# Minibinder design against Rhodospirillales heme oxygenase

Target, heme oxygenase from Rhodospirillales: MTSRKDFIDALNDITLAFPDNQSARRILTGEFELSDYHGLLLSLFHTTYEGPSISALAASHLPDGYETARQALLRNAAQASAHWEWILDDLARTGFEGPDPRSTFPGTEAQAYVAYNYYVAIKAPVARLGVLSVIDAIATNFGANYSSRLFQCLSLRPEQTTFFYRRPDSSGPHEHLMDVLDTVPMTERDWQWTVNAARTAGTLYKAIYDAR

Starting binder: MKKRISKEELEEQLKEFKKEFKELDEKLERDLKEVADSEDPMAKFQVEGAYMFDVYIVSTKEQRAIKNYQKQLEE

All structures and changes in binding described here were predicted by computation, and none was checked by experiment.

## 1. Lys33Ala, Phe45Met and Gln46Arg

In the starting binder, Lys33 on helix 1 made no lasting contact with the target. On helix 2, Phe45 lay against the target's Phe151, and Gln46 against Phe151 and Gln152. Together the mutations left predicted affinity essentially unchanged, so the starting design remained the current lead.

Met45 kept the Phe151 contact, while Arg46 also reached the target's Ser155 and hydrogen-bonded to the Phe151 backbone. The binder's Tyr56 gained a hydrogen bond to the backbone of target Phe142. These additions brought no evident net benefit.

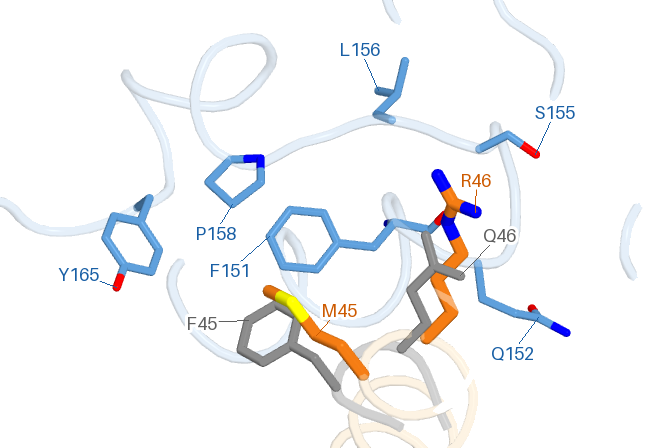
Gln46Arg and Phe45Met near target Phe151, Gln152 and Ser155, with old side chains gray, new ones orange and target residues blue. Dashes in these pictures mark polar contacts in a single prediction; the description keeps to bonds found in a majority of the models.

## 2. Glu20Gln, Ser38Asp and Met52Arg

Neither Glu20 on helix 1 nor Ser38 in a loop had a steady partner on the target, and Met52 on helix 2 only grazed the target's Asn145. Predicted affinity was higher, and this design became the current lead.

Arg52 hydrogen-bonded to target Ser148, while Gln20 and Asp38 stayed out of contact. The binder's Asp54 gained contact with target Leu28, and Tyr56 bonded to the Phe142 backbone. However, Phe53 lost target Ala24, and Arg64 lost its bond to the Leu16 backbone. A polar side chain plausibly suited the serine and asparagine near position 52, but no single mutation could be credited.

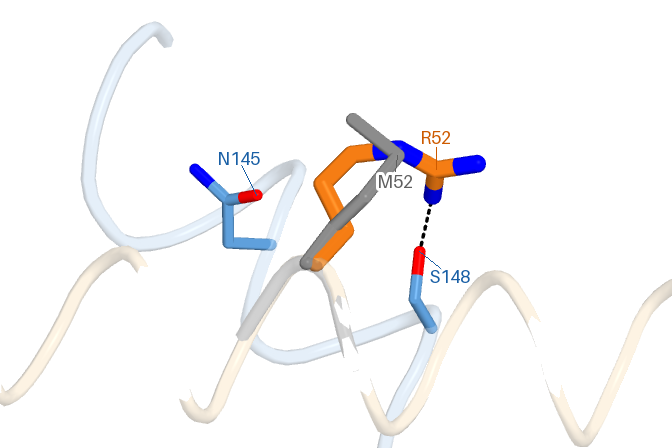
Met52Arg beside target Asn145 and Ser148.

## 3. Phe45Met

The binder's Phe45, which rested on target Phe151, was replaced on its own. The calculation neither favored nor disfavored the mutation, and it was not kept.

Met45 also rested on Phe151, suggesting that a flexible hydrophobic chain could stand in for the ring. Elsewhere, the binder's Arg52 bonded to target Asn145 and Phe53 regained Ala24.

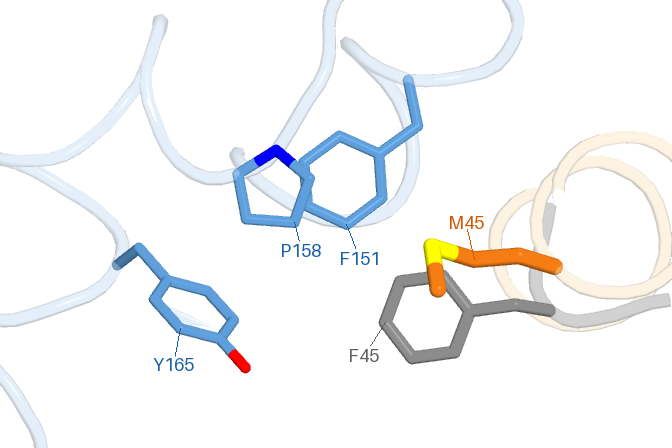
Phe45Met near target Phe151, Pro158 and Tyr165.

## 4. Lys67Trp

Lys67, toward the end of binder helix 2, formed salt bridges with the target's Asp9 and Asp13 and a hydrogen bond to the Asp9 backbone. Tryptophan was expected to enhance affinity and was carried into the current lead.

Trp67 packed against target Asp9, Asn12 and Leu16 and hydrogen-bonded to Asp13. Exposed salt bridges often contribute little because water competes for the charges, so an indole that covered more surface while still donating a hydrogen bond was probably the better fit. The binder's Phe45 also gained target Pro158. The predicted gain came even though Ile57 lost target Pro19, and Lys71 lost its salt bridge to Asp13 and moved near the like-charged Lys5.

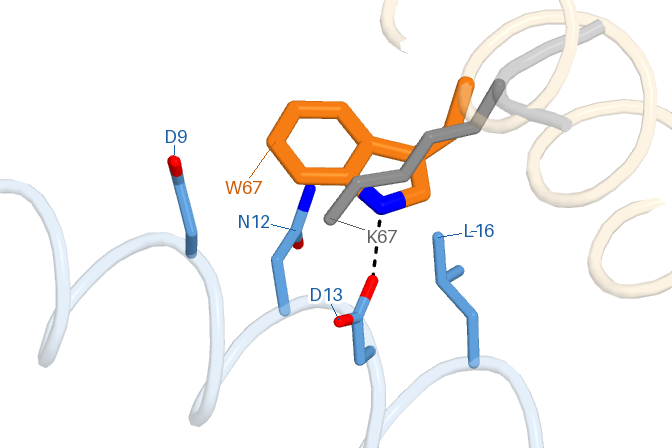
Lys67Trp among target Asp9, Asn12, Asp13 and Leu16.

## 5. Gly49Val

Gly49 on binder helix 2 hydrogen-bonded through its backbone to the target's Ser148. The valine design scored far below the current lead and was dropped.

Val49 pressed against Ser148 in place of that bond. The binder also lost the contacts of Met42 with target Arg157 and Phe53 with Phe142, along with Gln46's bond to the Phe151 backbone. Glycine probably allowed a close approach, which the branched side chain prevented.

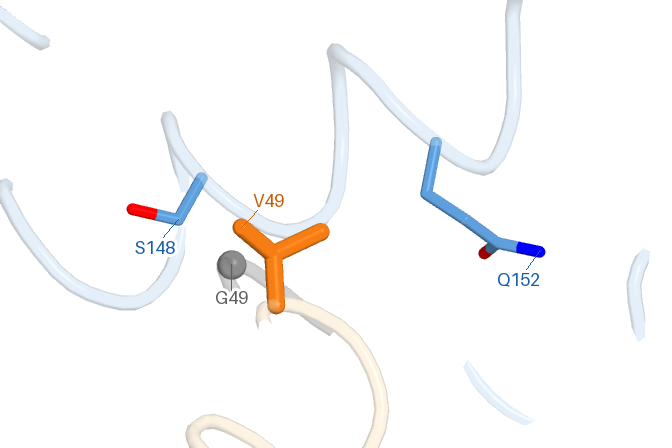
Gly49Val beside target Ser148 and Gln152.

## 6. Phe45Tyr

This mutation added a hydroxyl to the binder's Phe45, which now touched target Phe151 and Pro158. It was predicted to be harmless but no help, and phenylalanine stayed.

Tyr45 held on to Phe151 but not Pro158, and its hydroxyl found no partner on the target. The Pro158 contact therefore seemed dispensable.

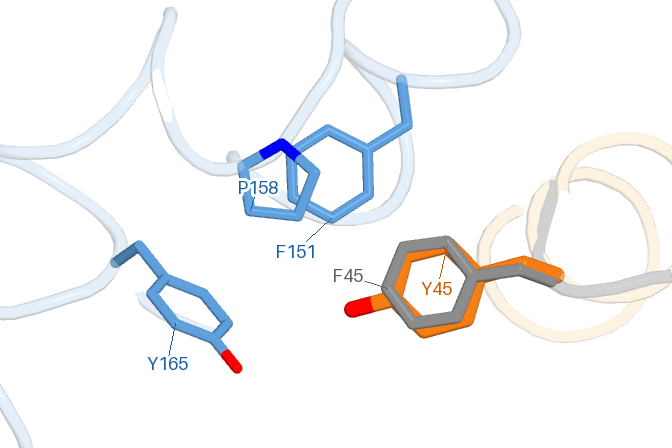
Phe45Tyr near target Phe151, Pro158 and Tyr165.

## 7. Phe53His

Phe53, midway along binder helix 2, was surrounded by the target's Ala24, Ile27, Leu28, Phe142, Asn145, Tyr146 and Arg149. Histidine was strongly disfavored by the calculation, leaving the current lead in place.

The variant could not be placed reliably on the target, so its contacts were unknown. A smaller, more polar ring would probably fill this largely hydrophobic pocket poorly and pay a cost for shedding water.

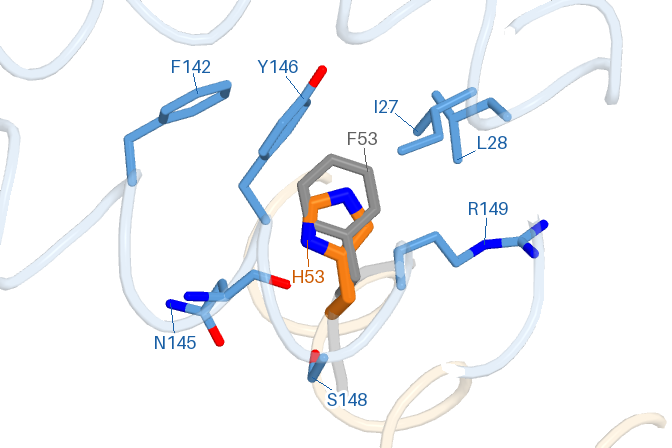
Phe53His, overlaid on the earlier design's pose, among target Leu28, Phe142, Tyr146 and Arg149.

## 8. Met42Tyr, Ala50Gln and Tyr56Trp

All three mutations enlarged side chains on binder helix 2. Met42 had touched target Arg157, and Ala50 had touched Arg149 and Gln152. Tyr56 had packed against Pro19, Asn141, Phe142 and Asn145 and bonded to the Phe142 backbone. Predicted affinity was much lower, and none was retained.

No dependable binding arrangement emerged. Crowding at position 50 or 56 was a plausible cause, as was losing the tyrosine hydroxyl, but the effects could not be separated.

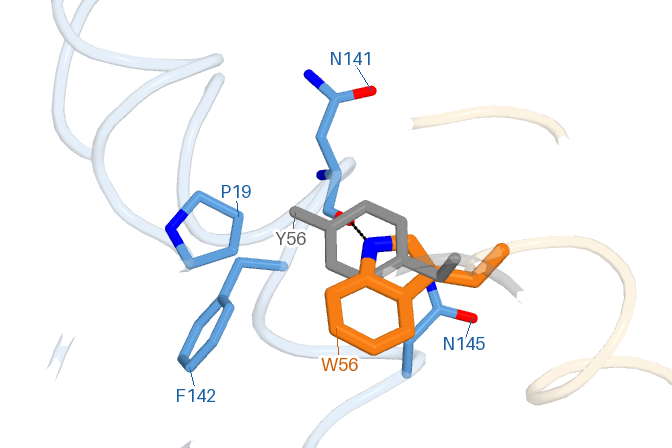
Tyr56Trp near target Pro19, Asn141, Phe142 and Asn145.

## 9. Arg52Gln

In the current lead, the binder's Arg52 only brushed target Asn145 and Ser148. The glutamine design scored about level with it, and arginine was retained.

Gln52 hydrogen-bonded to Asn145. Since a shorter, neutral side chain served as well, arginine's charge was probably not what had improved design 2.

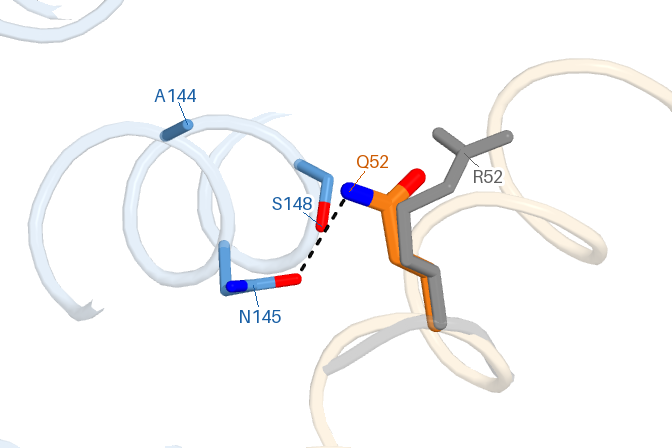
Arg52Gln beside target Ala144, Asn145 and Ser148.

## 10. Tyr56Thr

The binder's Tyr56 lay against target Pro19, Asn141, Phe142 and Asn145, with a hydrogen bond to the Phe142 backbone. Threonine was expected to reduce affinity sharply and was not adopted.

Thr56 still touched Phe142 and bonded to Asn145, but lost Pro19, Asn141 and the backbone bond. The binder's Phe53 also lost target Phe142, and Ile57 lost Leu28. Although Lys71 regained Asp13 and moved away from Lys5, this did not compensate. Threonine was probably too short to fill the site and support the neighboring packing.

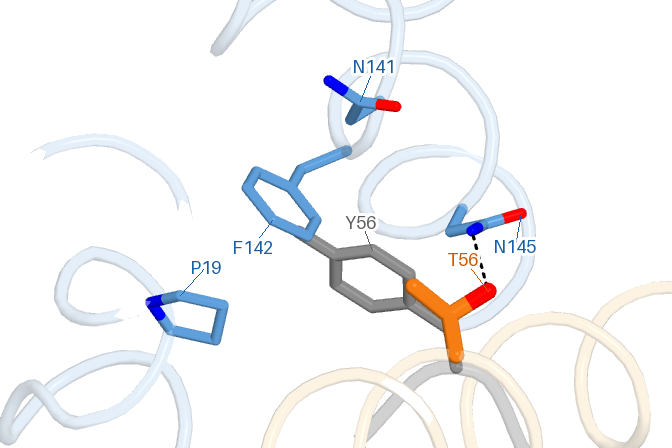
Tyr56Thr near target Pro19, Asn141, Phe142 and Asn145.

## 11. Lys2Arg, Gln46Arg and Gln63Lys

Lys2, in the binder's N-terminal loop, had no persistent target contact. On helix 2, Gln46 touched target Phe151 and Gln152 and bonded to the Phe151 backbone, while Gln63 touched Leu16. The combination was predicted to be helpful and became the current lead.

Arg2 formed a salt bridge with target Asp13, though it also approached the like-charged Arg199. Arg46 bonded to the backbones of Phe151, Ser155 and Leu156, and Lys63 kept the Leu16 contact. Arginine's long reach and multiple donors suit the carbonyls exposed where a helix gives way to a loop. Still, Gln46Arg had also been part of design 1, which showed no gain, and its share here was uncertain.

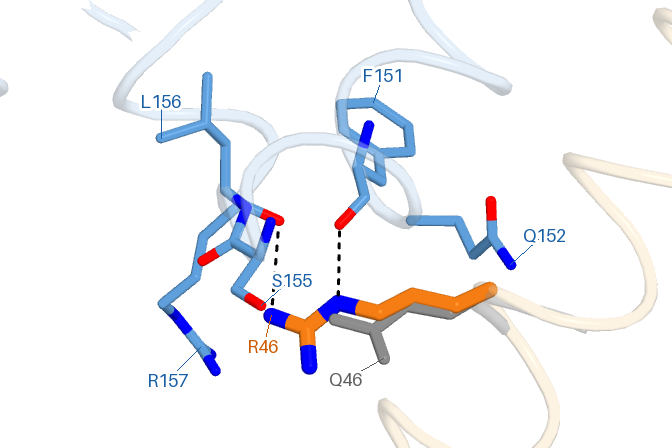
Gln46Arg near target Phe151, Gln152, Ser155 and Leu156.

## 12. Lys3Glu, Glu34Ala and Phe45Met

The binder's Lys3, in the N-terminal loop, and Glu34, on helix 1, had no stable target contacts, whereas Phe45 touched target Phe151 and Pro158. Predicted affinity hardly moved, and the current lead stood.

Met45 preserved both contacts. Glu3 and Ala34 stayed off the interface, which likely explained why their altered charges mattered little.

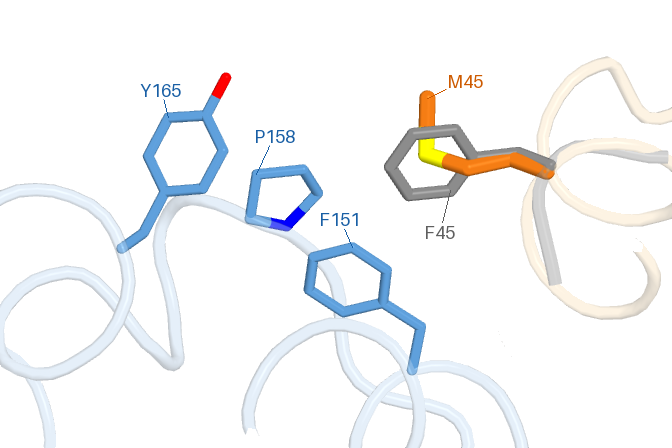
Phe45Met beside target Phe151, Pro158 and Tyr165.

## 13. Phe53Asp, Arg64Trp and Trp67Thr

On binder helix 2, Phe53 filled the pocket around target Leu28, Phe142 and Tyr146. Arg64 touched Leu16 and Ala17 and formed a salt bridge with Asp20, while Trp67 covered Asp9, Asn12 and Leu16 and bonded to Asp13. The calculation heavily disfavored this design, and it was discarded.

Its position on the target was too uncertain to assign contacts. Burying a charge in the hydrophobic pocket was a likely problem, although removing the Asp20 salt bridge and the indole at position 67 could also have contributed.

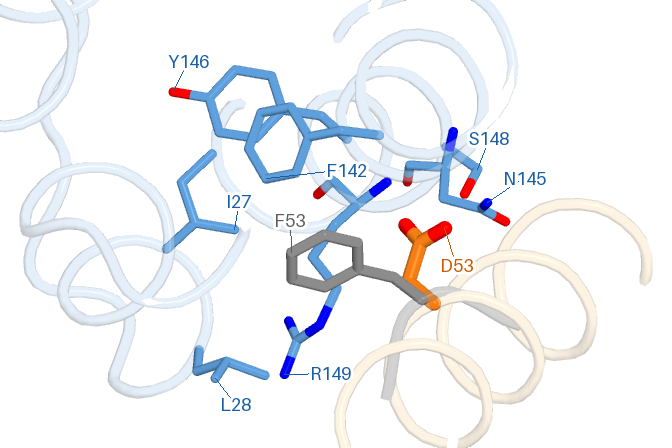
Phe53Asp, superimposed on the earlier design's pose, among target Leu28, Phe142, Tyr146 and Arg149.

## 14. Phe45Met

The binder's Phe45, in contact with target Phe151 and Pro158, was the only residue mutated. The design scored roughly the same as the current lead and did not replace it.

Met45 touched only Phe151, and the binder's Arg2 no longer sat near target Arg199. As before, covering Phe151 appeared to be sufficient.

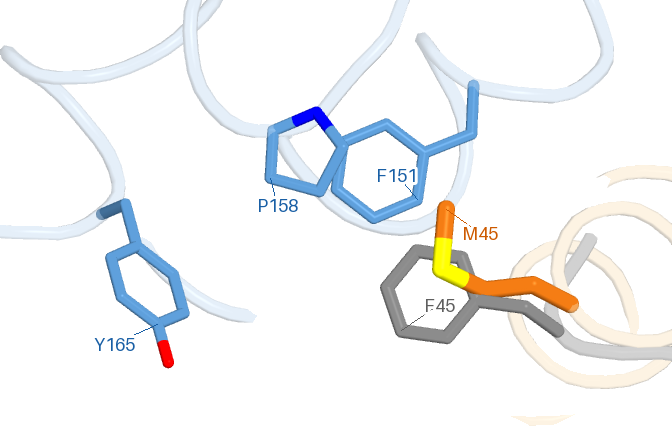
Phe45Met alongside target Phe151, Pro158 and Tyr165.

## 15. Met42Phe, Phe53Leu and Glu74Gly

On binder helix 2, Met42 touched target Arg157, Phe53 occupied its hydrophobic pocket, and Glu74 formed a salt bridge with Lys5. The mutations were predicted to be very harmful and were not carried forward.

Phe42 added target Pro158, but Leu53 no longer reached Ala24 or Phe142, and Gly74 made no steady contact. The binder's Arg2 left target Asp13 and Arg199, Lys71 paired with Asp13, and Arg46 lost its bond to Ser155. An underfilled pocket would agree with the other results at position 53, though the lost salt bridges or a helix-weakening glycine may have shared the blame.

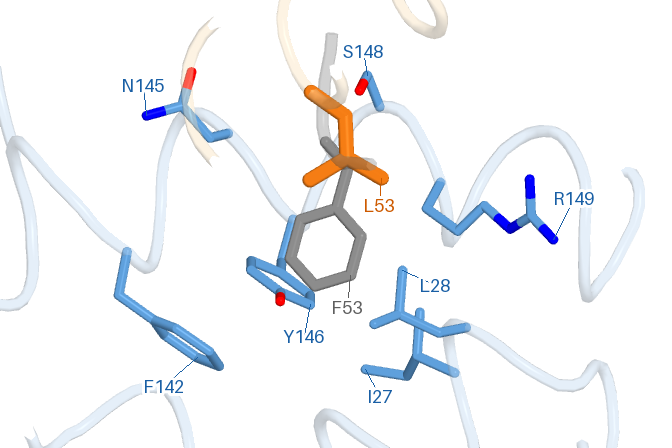
Phe53Leu among target Leu28, Phe142, Tyr146 and Arg149.

## Final design

Design 11 was the best overall, with predicted affinity far above the start and a confidently modelled interface. It carried Lys2Arg, Glu20Gln, Ser38Asp, Gln46Arg, Met52Arg, Gln63Lys and Lys67Trp.

Final binder: MRKRISKEELEEQLKEFKKQFKELDEKLERDLKEVADDEDPMAKFRVEGAYRFDVYIVSTKEKRAIWNYQKQLEE

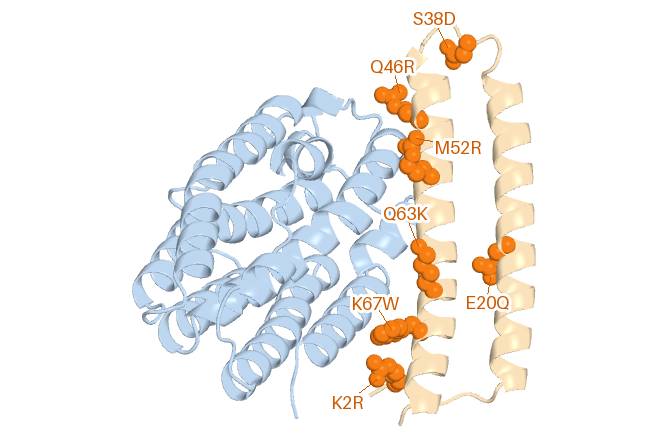
The final complex, with the target pale blue, the binder pale orange and side chains that differ from the start as orange spheres.

## What the predictions favor

The predictions favored an interface carried by binder helix 2. At its center were Phe53, filling the target's hydrophobic pocket, Tyr56, reaching Pro19 and the Phe142 backbone, and Gly49, leaving room for Ser148. Tryptophan at binder position 67, spanning target Asp9 to Leu16, was the only improvement traced to a single mutation.

Arginines at binder positions 2 and 46, facing target Asp13 and the backbone from Phe151 to Leu156, were favored only as part of a combination. Binder position 45 accepted phenylalanine, methionine or tyrosine, and position 52 accepted arginine or glutamine.

The calculations argued against bulk at binder position 49, a short side chain at 56, and a smaller or more polar residue at 53. Enlarging positions 42, 50 and 56 together was also disfavored.